# Fitting a nanobody to the reductase BmoB

How can a binder cover a patch of nonpolar surface while also satisfying the charges of both signs around it? That is the problem at this site on BmoB, the glycine betaine monooxygenase reductase subunit of *Chromohalobacter israelensis*, where glycines, prolines and aromatic rings lie among basic and acidic side chains. All structures and binding outcomes here are computed predictions, with no affinity measurements behind them.

Target sequence: MTQNFFNPVTTQTWTNGRHNVRCVKVIQETWDVRTFCFMADQPVLFFFKPGQFVTLELEIDGEAVMRSYTISSSPSVPYSFSITVKRLPDGRVSNWLHENLQVGSELVVHGPVGDFNVIDYPADKVLMLSGGVGVTPLMSMTRWFFDTNANVDLQFVHSARTPRDIIFHRELEHIFSRIPDFRLHIVCERGDESGEPWAGFRGYLAQAMLELMVPDYLEREIFCCGPTPYMKAVKQVLKSNGFDMSHYHEESFGATPADVRADVEELAEQAEAEMEAVDTADMLQVEFSNSGKSIRIMPEETVHAAAAKLGLHIPKACGMGICGTCKVKKLAGEVTMEHNGGITEEDEADGYILSCCSTPKSHVAIEF

Starting nanobody: EVQLVESGGRLVRTGGSLRLSCAASGRTFDWFAMSWFRQAPGKEREVVAEISYDSDYVWHADFVKGRFTISRDNAKNTVYLQMNSLKPEDTAVYYCARESSEHFGDYDHWGQGTQVTVSS

A model of the two together, with the target as the first chain:
């Protein structure tokens, strides 16, 4: 048995990517919510922006499944990271995790990623609004503010179905009792059907209740996560009262890590196929002059794909020749470019191409 | 296994009213937010209205606000869309959908749709 100890001076920090991790702890948070804690087999510091998520790469009944979960832990304790999962009776992934993920279990995660975070939107006065399991990214942010002694005025309004369903209840009360500028308000939508007494706010988060709890809410940077009707109701209140929505942030799993994962898998398959049986006599060279790298590709492959095979990162958004994000300068050679308006005639005259939709007709040189 | 079945779509005249129903199977209906979507010929599917599991949070798209009302009856496992002051632009297939509680903004179950046609 080899003991692995963290050396905070030499231990590597993870970066966005694919990671092998092991479950090291399982915590029952409520009757239907669990927290799963992960570490790498080699010591790793799991720094991230509070509010970000990871995507789990799972195999369920022989099928590959990708699912994103918010990192509920704080990067102030970077020796592990945690996700918090509510079990649903008919939920495929959530039930699988509750039934099969235990201490010692290994899995692959992708990340960390996400624009919903407190680092990119600093403010002196913050309002956090959560519904149900939507508390998880906001818990990461709260733990971070608490652990780092952040100079922030924090208001936290959490809506739960019943008192029994309040996730992290004891820890939230502890944190918010310790800091004068931190205020916690919990709203339970239903009474104590579980036998637990509740003397706090009841009902749903309406404008009048929000005004009572946080009278200065229109002056705050707002972070919101919960079911879609909850978030839309919050936005309706804010907009109807003239709130500048550039200070409103909500958690969305829109453009998913599955899109990123599909690109990675496609590239790996292309590389394997290329190694098996390629006669390079029919290939055309693409040279990237600033990096000094070159590769031979088939005429049907794009300049962007060529760069990716060399580990060069040309920005790409639409992939369809519309947005212009993949624009690079061609120094020599000819390409076929099938664009949809993402490049101007002036740019083409100056030697620019859209790498995502340009294929070589000759050997080419790209300024990249 | 969750199944969603819409009903009530038919031909109505401009200015008329119609009530759509969506019956859900299963014992966990009152755990999920529900939504109505519509898709007109040649257009993208768009959200019309949404309702939280206990009806405390209700949202309607601006293009139907004041005319349509979403509601639910958890005892009957049914979500409704009351459609008033109907316009020809409301002609579409209407779909009932259930929001995934694992991934907010995703809908993990859809009905087959019910056709609403508004004539002039």
């Amino acid at each position: 048995m080899t003991q692995n100890f963290f050396n905070p001076v030499t231990t590597q920090t993870w970066t966005n990517g694919r990671h092998n991790v092991r479950c090291v702890k399982v915590i029952q948070e409520t009757w239907d919510v669990r927290t799963f804690c992960f570490m790498a087999d080699q010591p790793v510091l799991f720094f991230f922006k509070p509010g970000q998520f990871v995507t789990l790469e799972l195999e369920i009944d022989g099928e590959a499944v990708m699912r994103s979960y918010t990192i509920s832990s704080s990067p102030s304790v970077p020796y592990s990271f945690s996700i918090t999962v509510k079990r649903l009776p008919d939920g495929r992934v959530s039930n699988w995790l509750h039934e099969n993920l235990q201490v010692g279990s290994e899995l692959v995660v992708h990340g960390p990623v996400g624009d919903f975070n407190v680092i990119d939107y600093p403010a002196d006065k913050v309002l956090m609004l959560s519904g149900g399991v939507g508390v998880t990214p906001l818990m990461s942010m709260t733990r971070w503010f608490f652990d780092t002694n952040a100079n922030v005025d924090l208001q936290f309004v959490h809506s739960a179905r019943t008192p029994r369903d309040i996730i992290f209840h004891r820890e939230l009360e502890h944190i918010f009792s310790r800091i004068p500028d931190f205020r916690l308000h919990i709203v339970c939508e239903r009474g104590d059907e579980s036998g637990e007494p509740w003397a706090g706010f009841r009902g749903y988060l309406a404008q009048a209740m929000l005004e009572l709890m946080v009278p200065d809410y229109l002056e705050r940077e707002i972070f919101c996560c919960g079911p879609t009707p909850y978030m839309k109701a919050v936005k309706q209140v804010l907009k109807s009262n003239g709130f500048d929505m550039s200070h409103y942030h909500e958690e969305s799993f829109g453009a998913t890590p599955a899109d990123v994962r599909a690109d990675v898998e496609e590239l790996a398959e292309q590389a394997e196929a290329e190694m098996e049986a390629v006669d390079t006599a029919d290939m055309l060279q693409v040279e990237f002059s600033n990096s000094g790298k070159s590769i031979r590709i088939m005429p049907e492959e794009t300049v962007h794909a060529a760069a990716a095979k060399l580990g060069l990162h040309i920005p790409k958004a639409c992939g369809m020749g519309i947005c212009g994000t993949c624009k690079v300068k061609k120094l020599a050679g000819e390409v076929t470019m099938e664009h949809n308006g993402g490049i101007t005639e002036e740019d083409e005259a100056d030697g620019y191409i859209l790498s995502c939709c340009s294929t070589p007709k000759s050997h080419v040189a790209i300024e990249f | 296994e969750v199944q969603l079945v819409e009903s009530g779509g038919r031909l109505v005249r401009t200015g008329g009213s119609l009530r759509l129903s969506c019956a859900a199977s299963g014992r966990t209906f009152d755990w999920f937010a529900m939504s109505w979507f519509r898709q007109a010929p040649g257009k993208e599917r768009e959200v019309v209205a949404e309702i939280s599991y206990d009806s405390d949070y209700v949202w309607h798209a601006d293009f139907v606000k004041g005319r349509f009302t979403i509601s639910r009856d958890n005892a009957k496992n049914t979500v409704y869309l009351q459609m008033n002051s109907l316009k020809p632009e409301d002609t579409a297939v209407y779909y009932c959908a259930r929001e995934s509680s694992e991934h907010f903004g995703d809908y993990d179950h859809w009905g087959q749709g019910t056709q609403v046609t508004v004539s002039s």

Residues are numbered sequentially along each chain, not by an antibody scheme. Each candidate is made from the best design so far and compared with it.

## D106N

The binder's Asp106, in CDR3, has no steady partner on the target. What happens when its acid becomes an amide?

Predicted binding is unchanged. Asn106 hydrogen-bonds to the backbone of target Gly254 and rests against Ala255 and Thr256, but these contacts bring no evident gain. The starting design stays.

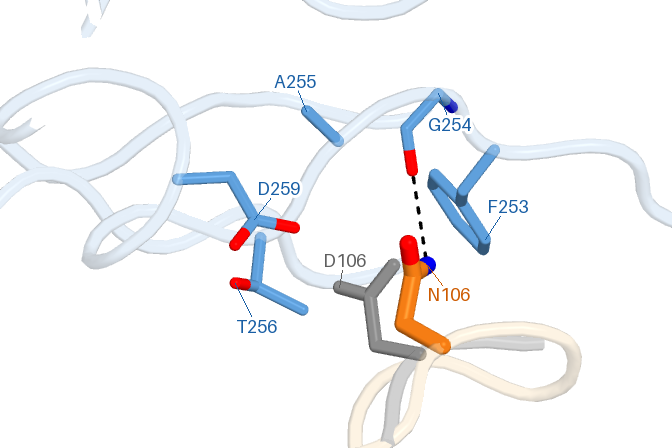
D106N beside target Gly254, Ala255 and Thr256, with the old side chain in gray, the new one in orange and target residues in blue. Here and below, any dashes link polar atoms that lie close in one sampled model; the discussion ignores those that don't recur across predictions.

## D106E

What if the same unpartnered Asp106 keeps its charge and grows by one methylene group?

The modelled interaction gets stronger, and D106E is carried forward. Glu106 forms a salt bridge with target Arg67, as does the binder's Glu102. Charge combined with extra reach probably explains why glutamate outperforms aspartate and asparagine.

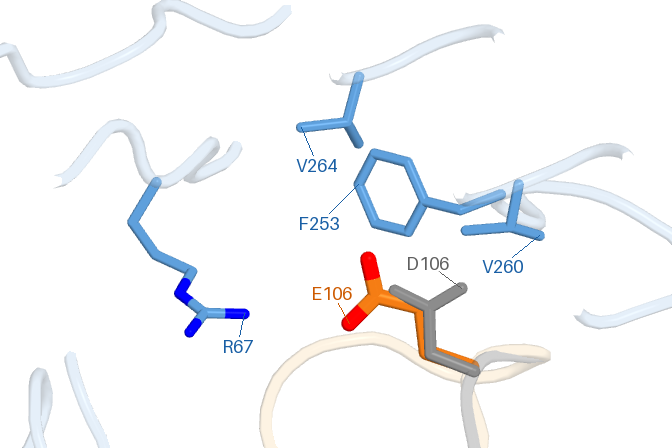
D106E with target Arg67 and Phe253.

## S52K

Ser52 in the binder's CDR2 sits against target Pro229. How does a lysine fare there?

The predicted effect is strongly negative, so serine stays. The binder cannot be placed reliably, which leaves no new contacts to interpret. A long, charged side chain may simply not fit beside the proline ring.

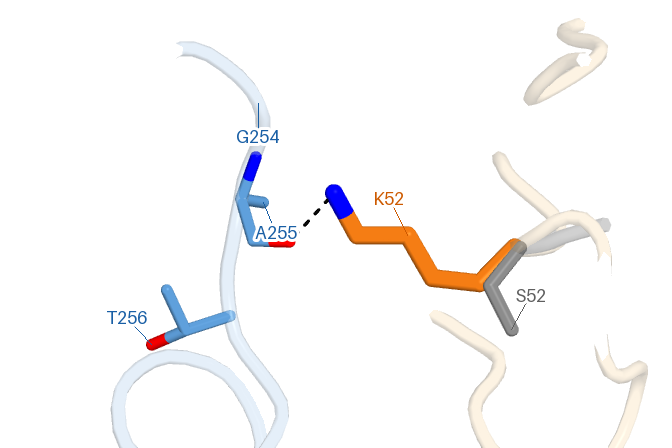
S52K near target Gly254, Ala255 and Thr256, with the old binder laid onto the new pose.

## D54W

The binder's Asp54, also in CDR2, lies close to the like-charged target Glu189. What does tryptophan do in its place?

It is expected to hurt and is not kept. Trp54 contacts target Arg161, Thr162, Glu189 and Arg190, but binder Ser52 leaves Pro229, and binder Glu102 loses its bridge to Arg67. Accommodating the large ring may cost more than removing the repulsion saves.

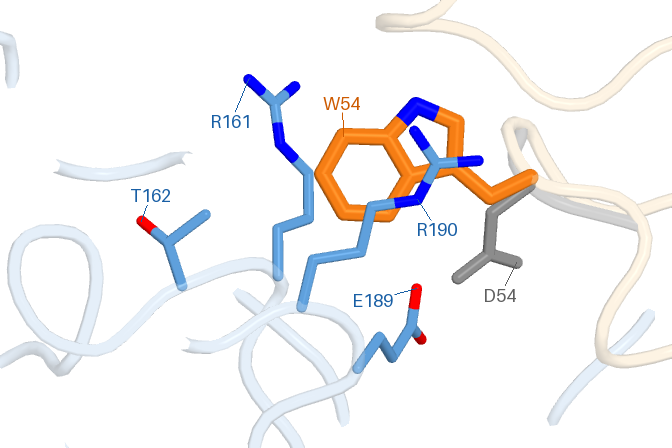
D54W among target Arg161, Thr162, Glu189 and Arg190, with the old binder superimposed on the new pose.

## F104W

Phe104 in the binder's CDR3 nestles against target Val133, Gly134, Cys225, Gly226 and Pro227. What comes of enlarging its ring to tryptophan?

Predicted binding is reduced, and phenylalanine remains. The binder adopts a different pose, with Trp104 against another patch that includes target Phe53, Tyr69 and Phe253, and hydrogen-bonded to the Ser252 backbone. The original glycine-lined surface probably lacks room for an indole.

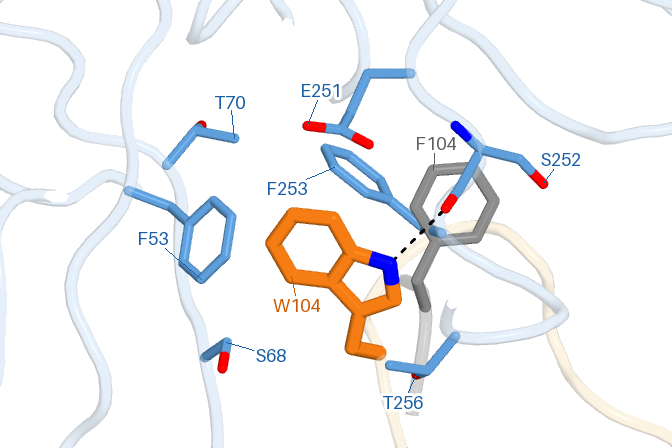
F104W with target Phe53, Ser68, Ser252 and Phe253, the old binder overlaid on the new pose.

## A33M and E50N

Binder Ala33 in CDR1 touches target Pro229, while Glu50 in CDR2 contacts target Thr228 and forms a salt bridge with Lys232. What if they become methionine and asparagine?

The modelled interaction gets much weaker, and both mutations are dropped. No dependable pose emerges. Crowding at the proline and loss of the charge pair are both plausible causes, and this candidate cannot separate them.

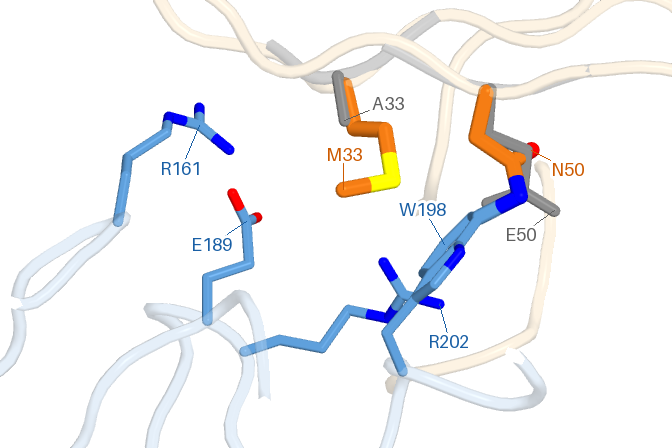
A33M and E50N with target Arg161, Glu189, Trp198 and Arg202, the old binder laid onto the new pose.

## A33I and Y53Q

Binder Tyr53 in CDR2 leans on target Arg161 and hydrogen-bonds to Glu189. How does glutamine perform there when Ala33, next to target Pro229, also becomes isoleucine?

The pair is predicted to be highly deleterious and is set aside. The binder's placement is again uncertain. A branched side chain could crowd Pro229, although the missing tyrosine could also contribute.

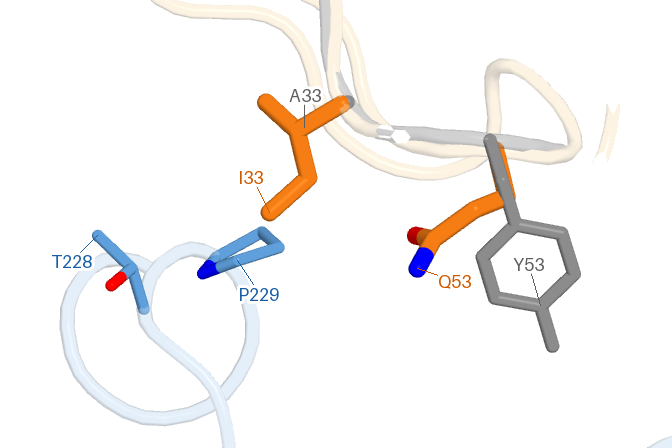
A33I and Y53Q near target Thr228 and Pro229, with the old binder superimposed on the new pose.

## E50D and S100D

Binder Glu50 meets target Thr228 and Lys232, whereas Ser100 in CDR3 makes no lasting contact. What follows when both become aspartate?

Predicted binding is greatly improved, making this the best design so far. Asp50 keeps the salt bridge to Lys232 without the former packing, and Asp100 pairs with target Arg67. Binder Glu106 gives up its own bridge to that arginine, and Glu102 loses a hydrogen bond to the backbone of target Ser94. Asp100 may be a better-placed partner for Arg67, but neither mutation is tested alone, so the credit belongs to the pair.

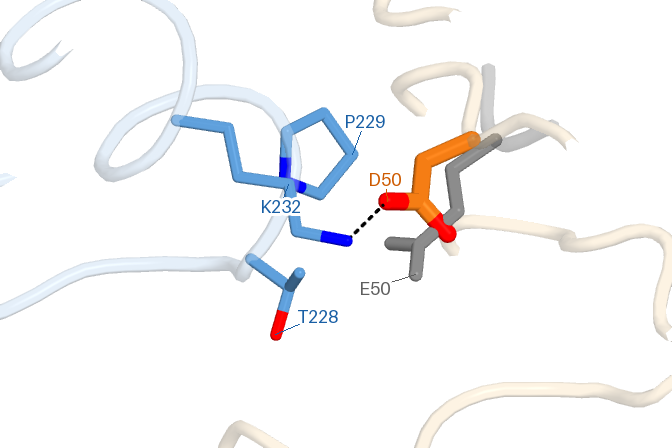
E50D beside target Thr228, Pro229 and Lys232.

## D100S and E106L

Binder Asp100 now pairs with target Arg67, and Glu106 only grazes target Phe253 and Gly254. What is the effect of serine and leucine at these positions?

The predicted effect is large and negative, so both acids stay. Leu106 lies against Phe253, but Ser100 has no steady partner, and binder Glu102 also loses its bridge to Arg67. Leaving that arginine without an acidic partner is a likely cause, though contacts in CDR1 and CDR2 are lost too.

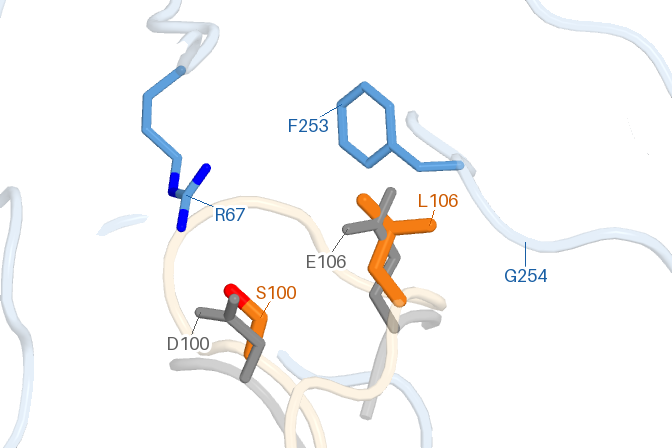
D100S and E106L with target Arg67, Phe253 and Gly254.

## E99K and D100S

In the binder's CDR3, Glu99 hydrogen-bonds to the side chain and backbone of target Thr228, while Asp100 bridges to Arg67. What if they become lysine and serine?

This candidate is expected to hurt badly and goes no further. The pose changes: Lys99 bonds to the backbone of target Phe253 and touches Pro257, while Ser100 makes only glancing contact. Lysine cannot accept hydrogen bonds as glutamate does, which may compound the loss of the salt bridge.

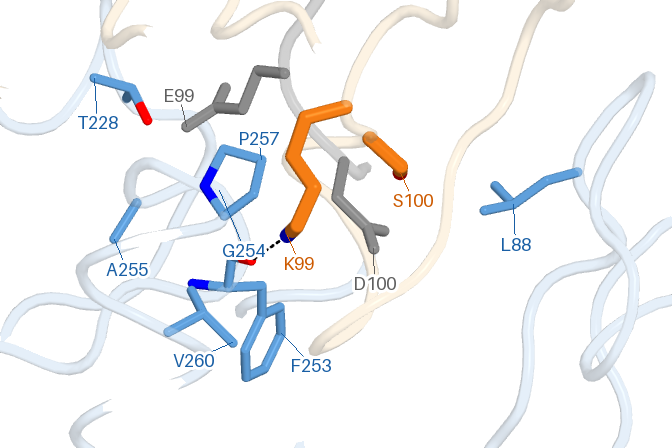
E99K and D100S with target Leu88, Thr228, Phe253 and Pro257.

## Y57H and D100S

Binder Tyr57 in CDR2 lies among target Tyr204, Leu205, Pro229, Tyr230 and Ala233, and hydrogen-bonds to the Leu205 backbone. How does histidine do there when Asp100, the partner of target Arg67, also becomes serine?

Predicted binding is sharply reduced, and neither mutation is retained. There is no trustworthy pose to inspect. The smaller, more polar histidine may fill the tyrosine's place poorly, but its effect cannot be separated from that of D100S.

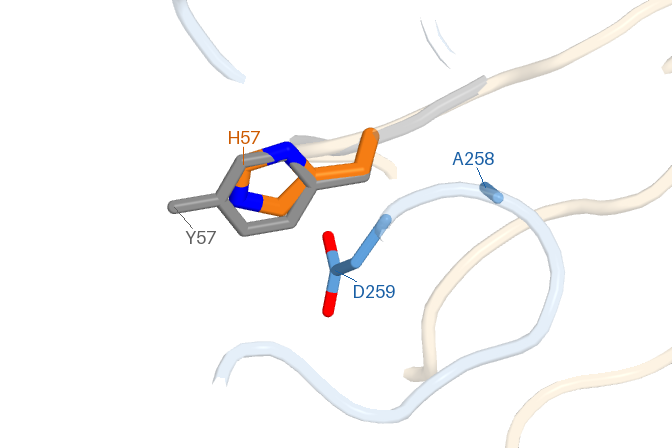
Y57H near target Ala258 and Asp259, with the old binder overlaid on the new pose.

## D56G

Asp56 in the binder's CDR2 rests on target Tyr204, near the negative charge of Glu189. What does removing its side chain do?

The mutation is predicted to be beneficial and joins the best design so far. Gly56 only brushes Tyr204, and binder Tyr53 gains contact with target Arg190. Relief of charge repulsion is the likely reason.

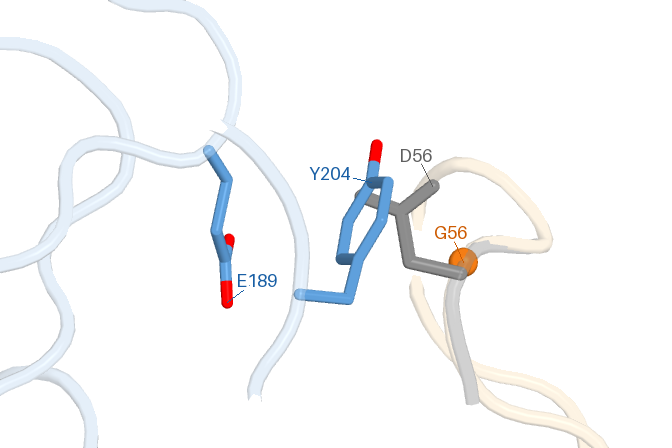
D56G beside target Glu189 and Tyr204.

## Y53Q

Binder Tyr53 now touches target Arg161 and Arg190 and hydrogen-bonds to Glu189. What happens when glutamine replaces it as a single mutation?

The change is predicted to be neutral, and tyrosine stays. Gln53 hardly reaches target Arg161 and Pro227, so the ring's contacts appear dispensable, or are offset by new framework contacts. This points to A33I as the larger problem in the earlier pair, although the surrounding sequence has since changed.

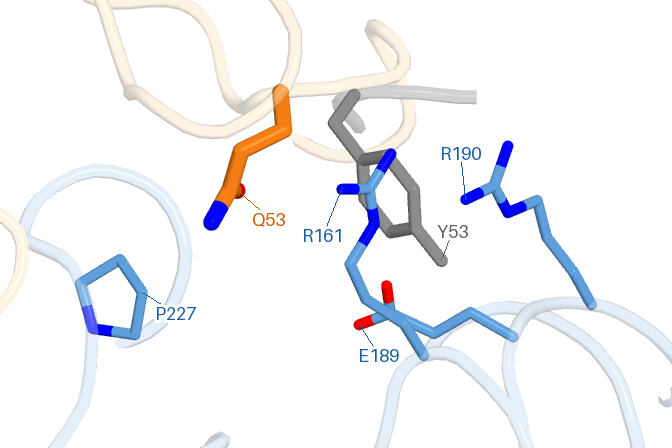
Y53Q with target Arg161, Glu189, Arg190 and Pro227.

## G56F

Binder Gly56 makes only faint contact with target Tyr204. How does phenylalanine compare?

The modelled interaction stays about as strong, so glycine is retained. Phe56 settles against Tyr204, while binder Tyr53 loses contact with target Arg190. Since such different uncharged residues perform alike, the earlier gain probably comes from losing the acid rather than from glycine's flexibility.

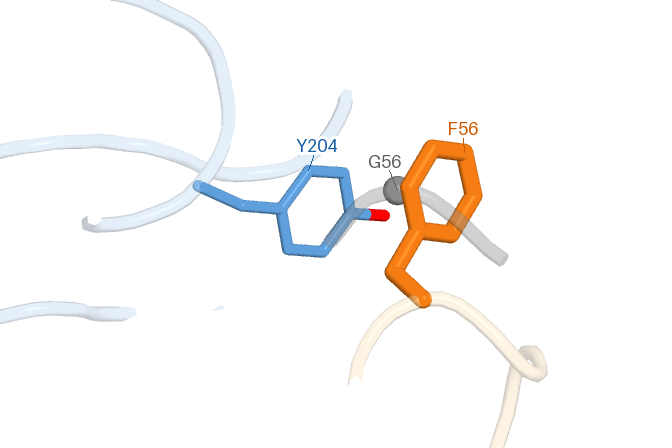
G56F beside target Tyr204.

## E50D, D56G, S100D and D106E together

The best design overall is the candidate that adds D56G to D106E, E50D and S100D. Its predicted binding is greatly improved over the start, and its interface is modelled with confidence.

Final sequence: EVQLVESGGRLVRTGGSLRLSCAASGRTFDWFAMSWFRQAPGKEREVVADISYDSGYVWHADFVKGRFTISRDNAKNTVYLQMNSLKPEDTAVYYCAREDSEHFGEYDHWGQGTQVTVSS

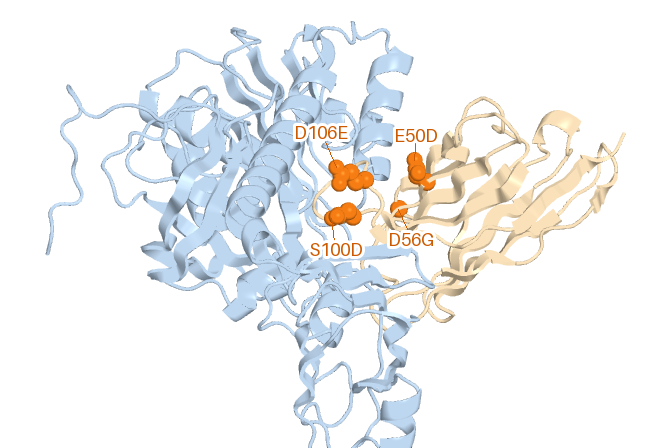
The final complex, with the target in pale blue, the binder in pale orange and the side chains that differ from the start as orange spheres.

## What does this target want from a binder?

The predictions favor acids placed to meet the target's basic residues. In the final model, binder Asp100 and Glu102 pair with target Arg67, and binder Asp50 pairs with Lys232. Binder Glu99 holds target Thr228 through hydrogen bonds, while binder Arg98 answers target Asp90. Glutamate is also the favored choice at 106, although it ends up against target Phe253. Near target Glu189 the preference changes, and binder position 56 does better uncharged, whether small or aromatic.

For the nonpolar surface, the models favor binder Phe104 against target Val133, Gly134 and Cys225 to Pro227, and binder Tyr57 among target Tyr204, Pro229 and Tyr230. The small binder residues Ala33 and Ser52 suit the space beside Pro229, whereas position 53 accepts either tyrosine or glutamine.

The predictions argue against lysine at binder position 52 and tryptophan at 54 or 104. On the less direct evidence of paired mutations, they also disfavor enlarging Ala33, replacing Tyr57 with histidine, and stripping acids from position 50 or CDR3.